# Side-chain replacements in an antibody Fv against a PqqD family protein

The target is a PqqD family protein from Priestia.

Target sequence: MKQFIRNQDMEAVQLDSEWVILNTEAYTVTKINELGGCCWSLLENPCTIPSLIKSLQTDYHIEDELSFEDMESFLSELIKYGLIDYAN

Starting Fv sequence: VH: EVQLVQSGAEVKKPGSSVKVSCKASGYTGTYQYLHWVRQAPGQGLEWIGEIHPLTGPANYNQKFKDRATLTVDKSTSTAYMELSSLRSEDTAVYYCARDGNPFITIYSSGIWGQGTLVTVSS VL: DIQMTQSPSSVSASVGDRVTITCKASQGIINLLAWYQQKPGKSPKLLIYAASTRQSGVPSRFSDSGSGTDFTLTISSLQPEDFATYFCQQSLLKLLTFGGGTKVEIK

Computed backbone of the complex, before any changes:
Amino acid sequence: MKQFIRNQDMEAVQLDSEWVILNTEAYTVTKINELGGCCWSLLENPCTIPSLIKSLQTDYHIEDELSFEDMESFLSELIKYGLIDYAN
Amino acid sequence: EVQLVQSGAEVKKPGSSVKVSCKASGYTGTYQYLHWVRQAPGQGLEWIGEIHPLTGPANYNQKFKDRATLTVDKSTSTAYMELSSLRSEDTAVYYCARDGNPFITIYSSGIWGQGTLVTVSS
Amino acid sequence: DIQMTQSPSSVSASVGDRVTITCKASQGIINLLAWYQQKPGKSPKLLIYAASTRQSGVPSRFSDSGSGTDFTLTISSLQPEDFATYFCQQSLLKLLTFGGGTKVEIK
Repeated sequence: MKQFIRNQDMEAVQLDSEWVILNTEAYTVTKINELGGCCWSLLENPCTIPSLIKSLQTDYHIEDELSFEDMESFLSELIKYGLIDYAN
Repeated sequence: EVQLVQSGAEVKKPGSSVKVSCKASGYTGTYQYLHWVRQAPGQGLEWIGEIHPLTGPANYNQKFKDRATLTVDKSTSTAYMELSSLRSEDTAVYYCARDGNPFITIYSSGIWGQGTLVTVSS
Repeated sequence: DIQMTQSPSSVSASVGDRVTITCKASQGIINLLAWYQQKPGKSPKLLIYAASTRQSGVPSRFSDSGSGTDFTLTISSLQPEDFATYFCQQSLLKLLTFGGGTKVEIK
């Protein structure tokens, strides 16, 4: 299974209920919500998509299940902005 | 897959109130703000406010702060926008909308309700 | 509040034309700009977000350039289905603001 890890050179700044990640080389700002922030914290270590979804279901009140496709899309966007990369 | 379904069109008299509903199907967006936006005939888009569906804090455009009330009934996954003291210039299509991505808060509404026409006339 | 000034207010164009629409923010918004298309009687449709990211299913003839305060939506070769009104929107601040719109009409 593919594993993902955050770029250790990137930090998120929390503003209210949002997290803001600045990539000064790409001149981009990425804002993420509470669920994205949880993923960002977990991605300090290598994670798989199923493990991220399981962690969110365990730690957050989610009445609908998040899809694999939703998580895959999110992680692909973070890769696009240079914020995370493949760990393996 | 995710749809926002709004209540039907309404005709109201000046001075009355209207309450528009917006129900999510599929993923309810528990951690995503739901936005309310209106559009008067032939006019642009005007943001009314937003509400967090889990915790319930609402933020309002100052123009509407003393007439608009945003609420969520968590048990039915239904959001409501109530506008009081209606005037003829409140005639508009009212939309609920939210970000299509459950994780990224870009405030770019990728999922829109079908709109609710509210006509205020005497 | 961040004011979004959109120009022109309307443009008459023919199928195949290159159409450009500009949007100027009253202060810097980095890359946090979105573009919407709206046809009469329909909900707005998201085209582009984060200044340069096309929404899934949006044709490649739609593109954005710019950052900071000045942004341009380009339709490289106008198609019959592209006659619509276009809005920009800033997403840096929670108090969302939209441009006044640009109506693209058949010449």

All structures and effects on binding described here are predicted by computation, and none is measured.

## Light-chain loops L1 and L3

The first variant, L:Ile30Met in CDR-L1, is about as likely to bind as the starting design, by the model. (H: and L: mark the binder's heavy and light chains, each numbered sequentially; target residues have no prefix.) Isoleucine rests against target Val29, and the longer methionine reaches Tyr27 as well. The extra contact brings no evident benefit, so the parent sequence, meaning the best design so far, stays as it is.

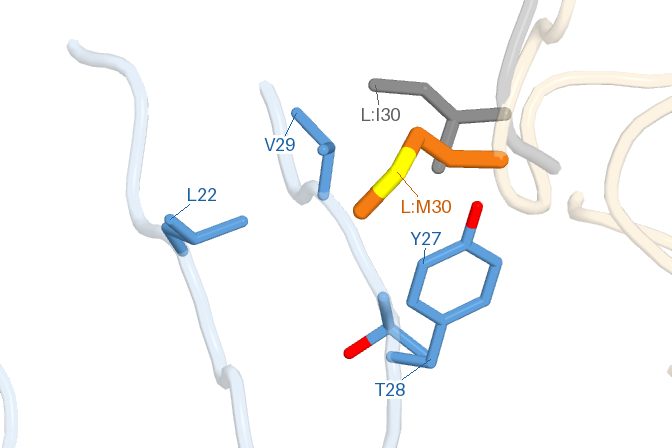
L:Ile30Met, with the old side chain in gray, the new one in orange, and target Leu22, Tyr27, Thr28 and Val29 in blue. Each close-up shows one of several predicted models, with close polar atoms joined by dashes; only those that persist from model to model count as bonds in the text.

L:Leu92Glu, in CDR-L3, leaves the modelled likelihood of binding about the same. Leucine and glutamate both form a hydrogen bond to target Lys31 through their backbone, which probably explains why such different side chains are interchangeable. The new acid forms no salt bridge with the lysine, and leucine stays.

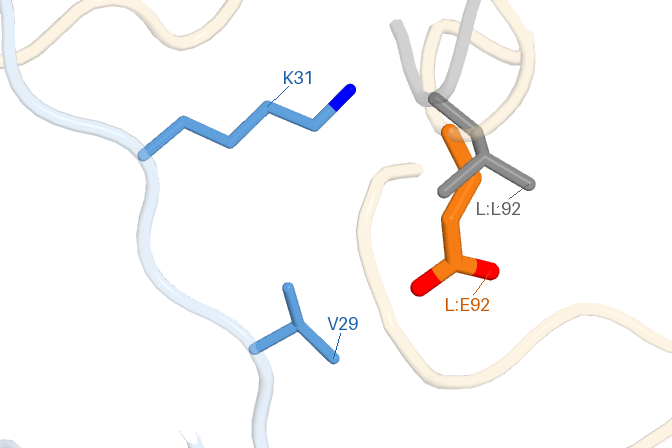
L:Leu92Glu beside target Val29 and Lys31.

## Heavy-chain loops H1 and H3

With H:Gly26Glu in CDR-H1, the model finds binding neither more nor less likely. Glycine only grazes target Asp64, and glutamate has no lasting contact with the target. Elsewhere, H:Thr105 stops packing against Lys31. Position 26 appears too peripheral to contribute much, and the replacement is not kept.

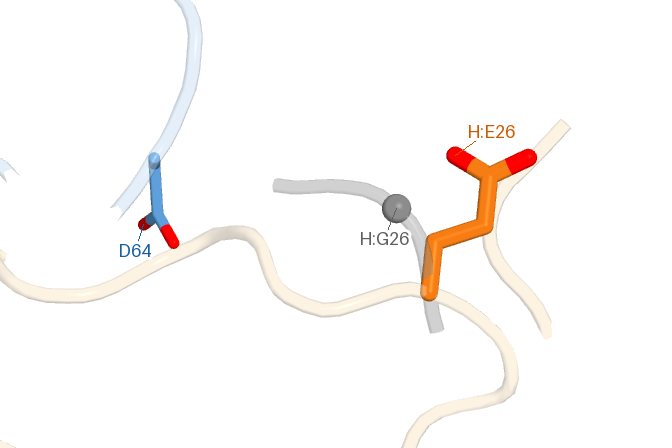
H:Gly26Glu near target Asp64.

The CDR-H3 variant H:Tyr107Trp is predicted to be about as likely to bind as the parent sequence. Tyrosine lies against target Glu18 and hydrogen bonds to it, whereas tryptophan lies against Thr30. Nearby, H:Thr105 gains a hydrogen bond to Glu18 and packing against Asn33, but loses its packing against Lys31 and its bond to the Asn33 backbone. These exchanges seem to cancel, and tryptophan is not adopted.

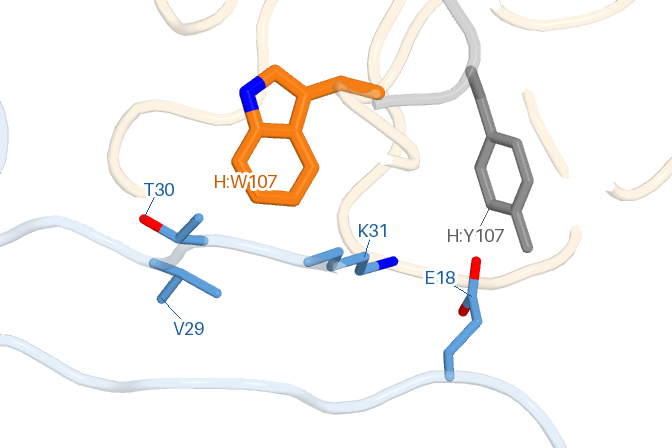
H:Tyr107Trp with target Glu18, Val29, Thr30 and Lys31.

H:Tyr31Thr, in CDR-H1, makes no clear difference to the predicted chance of binding. The tyrosine ring covers target Glu34, Leu35 and Tyr60. Of these, the smaller threonine keeps only Leu35, while adding a backbone hydrogen bond to Asn33. H:His52 loses its hydrogen bond to Glu34, and H:Phe103 its contact with Leu66. The new bond may offset these losses, but the parent sequence is unchanged.

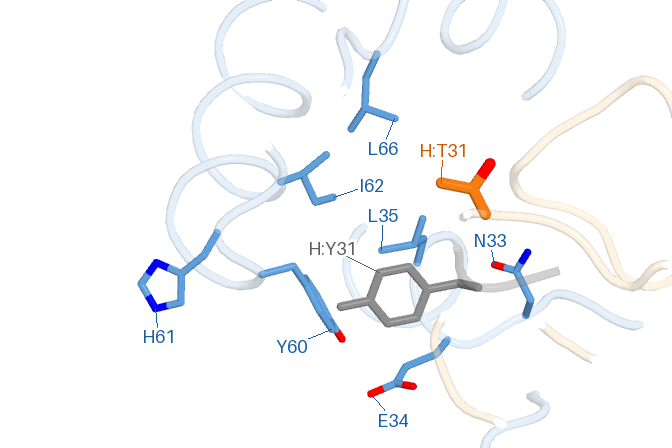
H:Tyr31Thr among target residues including Asn33, Glu34, Leu35 and Tyr60.

At the same position, H:Tyr31Ile is also about as likely to bind, by the model, and is not carried forward. Isoleucine touches only target Leu35. The hydrogen bonds from H:His52 to Glu34 and from H:Tyr107 to Glu18 disappear, as does the contact of H:Tyr27 with Asp64. Threonine and isoleucine both preserve packing against Leu35, suggesting that this is the part of tyrosine's role that matters most.

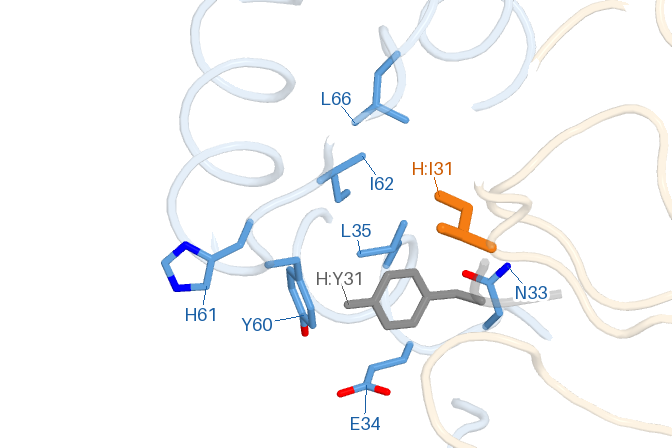
H:Tyr31Ile with target Glu34, Leu35, Tyr60 and their neighbours.

H:Thr105Ile, in CDR-H3, is more likely to bind, by the model. Threonine sits against target Glu18 and Lys31, pairs its backbone with that of Lys31, and hydrogen bonds to the Asn33 backbone. Isoleucine gives up that last bond, keeps the rest, and extends its packing to Ile32 and Asn33. A salt bridge also appears between L:Lys94 and Glu18. Fuller nonpolar coverage of this target strand seems to be worth more than the hydroxyl group, and the variant becomes the parent sequence.

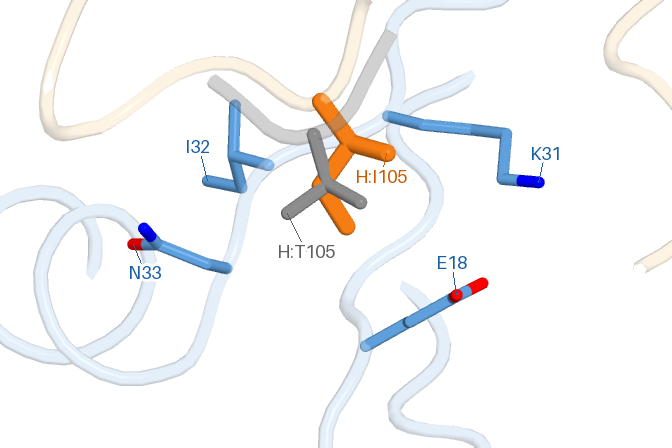
H:Thr105Ile against target Glu18, Lys31, Ile32 and Asn33.

On this background, H:Tyr107Ala raises the predicted likelihood of binding further and is carried forward. The tyrosine's hydrogen bond to target Glu18 goes, alanine makes no stable contact, and H:Phe103 loses touch with Cys39. The contacts alone do not explain the gain. One possibility is that a large ring here, whether tyrosine or tryptophan, constrains the loop, and a small neutral residue lets it settle.

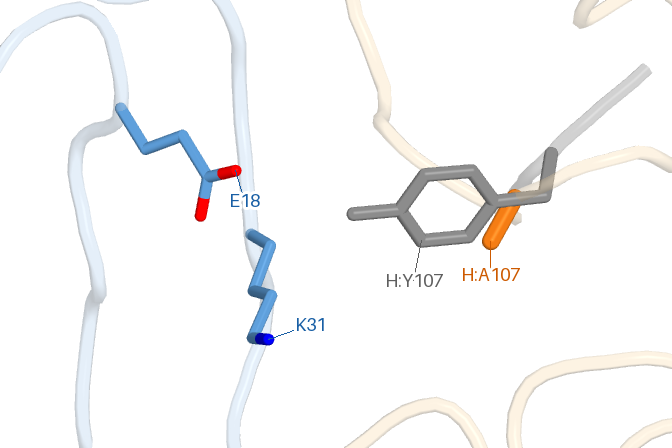
H:Tyr107Ala near target Glu18 and Lys31.

The model finds H:Ala107Asp less likely to bind than the new parent sequence. Where alanine has no partner, aspartate forms a salt bridge with target Lys31. That lysine, however, loses its packing against L:Leu32 and its hydrogen bond to the L:Leu92 backbone. The acid plausibly draws it away from the light chain, so that the new charge pair costs more than it supplies. Alanine stays.

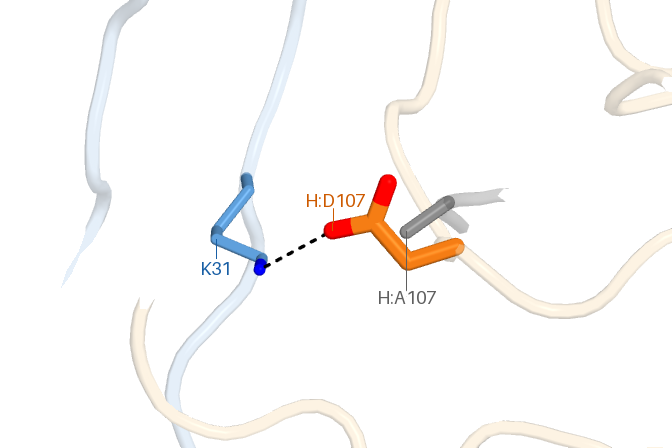
H:Ala107Asp beside target Lys31.

## The heavy-chain rim

H:His52Val, in CDR-H2, leaves binding about as likely in the model. Histidine touches target Glu34 and hydrogen bonds to it, while valine makes no persistent contact. H:Tyr31 also loses its bond to the His61 backbone, but H:Tyr33 gains one to Glu18. The histidine's interaction appears dispensable, perhaps because water can readily satisfy a glutamate. With no advantage, valine is not adopted.

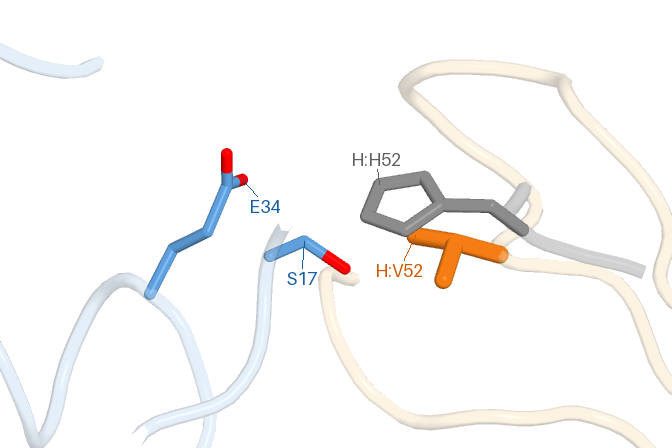
H:His52Val with target Ser17 and Glu34.

For H:Thr30Gln in CDR-H1, the predicted likelihood of binding is essentially unchanged. Threonine brushes target His61 and Glu65, and glutamine brushes only His61, although H:Phe103 picks up a contact with Asp70. Neither side chain engages the target firmly, which fits the neutral result. Threonine is retained.

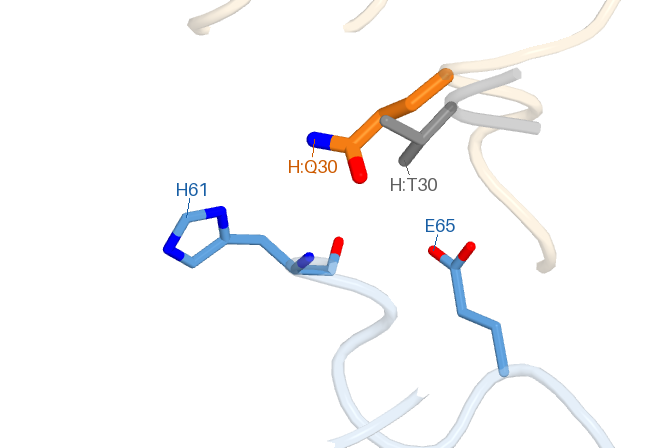
H:Thr30Gln near target His61 and Glu65.

## Along the target strand and the adjoining helix

H:Ile105Tyr is far less likely to bind, by the model. Tyrosine preserves the backbone pairing with target Lys31 and the packing against Glu18, Lys31 and Ile32, but not against Asn33. Further away, H:Tyr31 lets go of Tyr60 and the His61 backbone, and H:His52 loses its bond to Glu34. New contacts of H:Phe103 with Asp70 and L:Ala50 with Tyr81 do not compensate. The ring is probably too bulky for this site and disturbs the fit of other loops, so isoleucine stays.

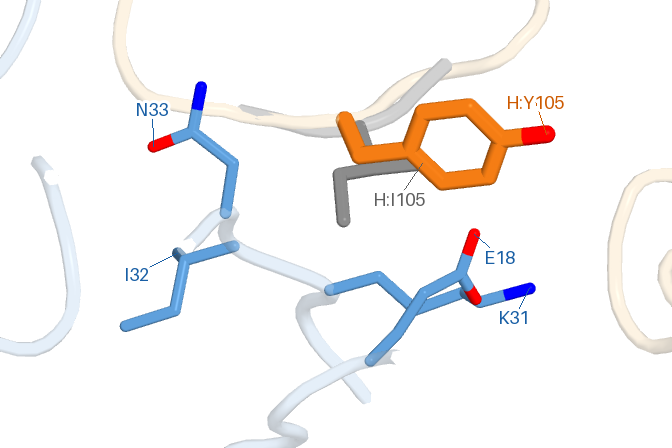
H:Ile105Tyr against target Glu18, Lys31, Ile32 and Asn33.

In CDR-L1, L:Asn31Gly sharply lowers the predicted chance of binding and is discarded. Asparagine lies against target Thr28 and hydrogen bonds to the Val29 backbone. With glycine, the model cannot place the Fv reliably, so there are no new contacts to compare. Removing the side chain presumably releases an anchor on the target strand, and glycine's flexibility may also loosen the loop.

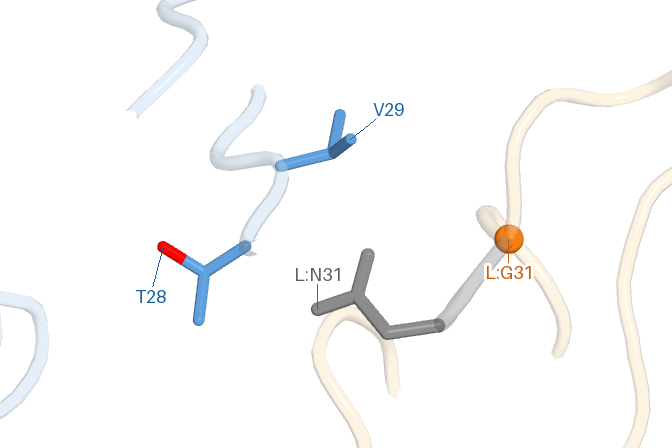
L:Asn31Gly beside target Thr28 and Val29.

H:Tyr31Arg makes binding much less likely in the model. In the current parent sequence, tyrosine contacts target Glu34, Leu35, Tyr60 and Ile62, bonds to the His61 backbone, and bonds through its own backbone to Asn33. Arginine keeps only the packing against Glu34 and forms salt bridges with Glu34 and Asp64. Meanwhile, H:Pro102 loses Leu66, and H:Phe103 trades Leu56 for Cys39 and Asp70. Unlike threonine and isoleucine, tolerated on the earlier background, arginine abandons Leu35. Charge pairs seem a poor substitute for covering this nonpolar patch, and tyrosine is retained.

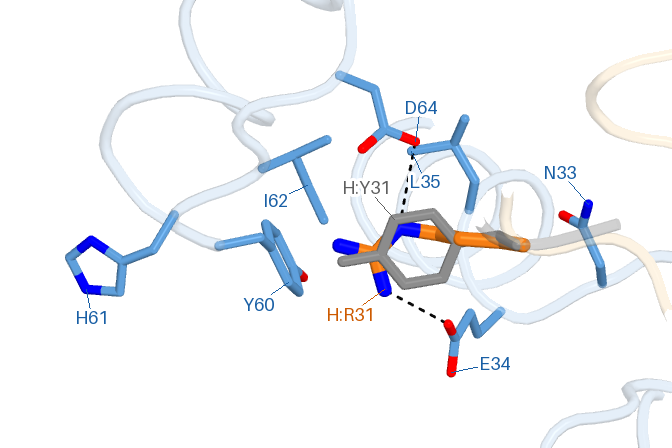
H:Tyr31Arg among target residues including Glu34, Leu35, Tyr60, Ile62 and Asp64.

## Tyrosines flanking CDR-H3

By the model, the CDR-H1 variant H:Tyr33His is about as likely to bind as the parent sequence. Tyrosine hydrogen bonds to target Ser17, whereas the shorter histidine only skims Ser17 and Glu18. This bond to a target loop apparently contributes little, and the parent sequence stands.

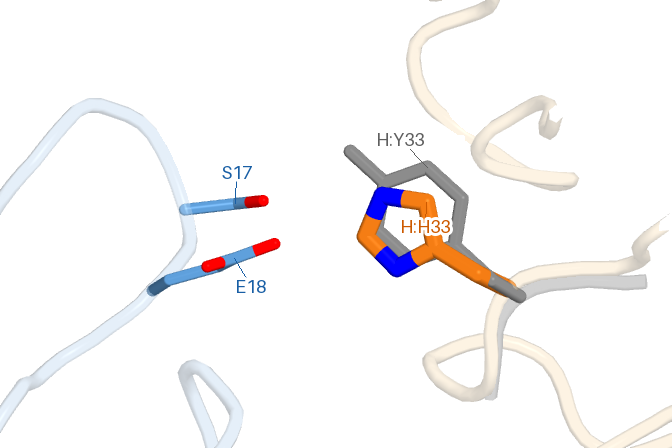
H:Tyr33His near target Ser17 and Glu18.

The framework replacement L:Tyr49Val leaves the Fv far less likely to bind, according to the model. Tyrosine rests against Glu77 on a target helix and hydrogen bonds to it. Valine does neither and makes only glancing contact with Tyr81. The Fv shifts on the target, and H:Tyr31 loses its packing against Glu34 and Tyr60 and its bond to the His61 backbone. The framework tyrosine thus seems to help orient the whole binder, and it is kept.

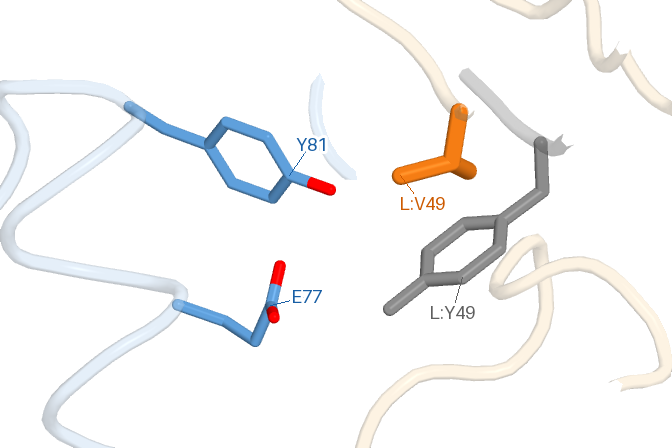
L:Tyr49Val with target Glu77 and Tyr81.

## The interface as a whole

The best design overall is H:Thr105Ile + H:Tyr107Ala. By the model, it is far more likely to bind than the starting design, and its interface is predicted with confidence.

Final Fv sequence: VH: EVQLVQSGAEVKKPGSSVKVSCKASGYTGTYQYLHWVRQAPGQGLEWIGEIHPLTGPANYNQKFKDRATLTVDKSTSTAYMELSSLRSEDTAVYYCARDGNPFIIIASSGIWGQGTLVTVSS VL: DIQMTQSPSSVSASVGDRVTITCKASQGIINLLAWYQQKPGKSPKLLIYAASTRQSGVPSRFSDSGSGTDFTLTISSLQPEDFATYFCQQSLLKLLTFGGGTKVEIK

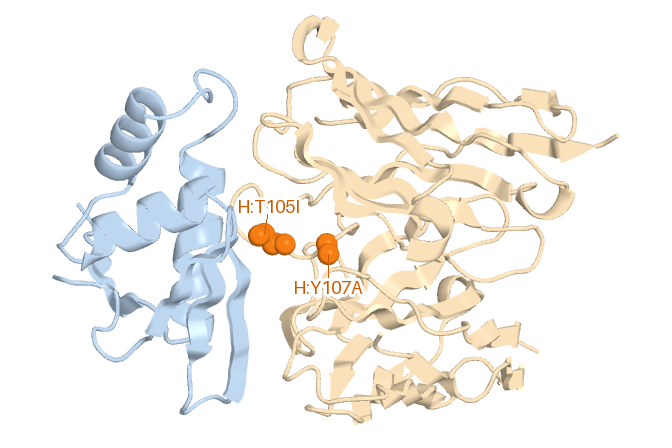
The final complex, with the target in pale blue, the binder in pale orange, and the side chains from H:Thr105Ile + H:Tyr107Ala as orange spheres.

The predictions favor a binder whose CDR-H3 combines backbone pairing with nonpolar packing. H:Phe103 pairs with the backbone of target Asn33 and nestles among Leu35, Gly36, Leu56, Leu66, Met71 and Phe74, flanked by H:Pro102 and H:Ile104. These residues are never replaced, so their importance is inferred from contacts alone. At H:105, which pairs with Lys31, a medium-sized aliphatic side chain is preferred to threonine and strongly preferred to tyrosine. At H:107, small, neutral alanine fares best among the residues tried.

Around this core, the predictions favor L:Asn31 for its bond to the Val29 backbone, L:Tyr49 for its reach to Glu77, and an uncharged residue at H:31 that covers Leu35. The replacements tried at H:26, H:30, H:33, H:52, L:30 and L:92 make little difference. The changes to avoid are shortening L:Asn31 or L:Tyr49, placing a bulky ring at H:105, and adding salt bridges at H:31 or H:107 at the expense of existing packing and hydrogen bonds.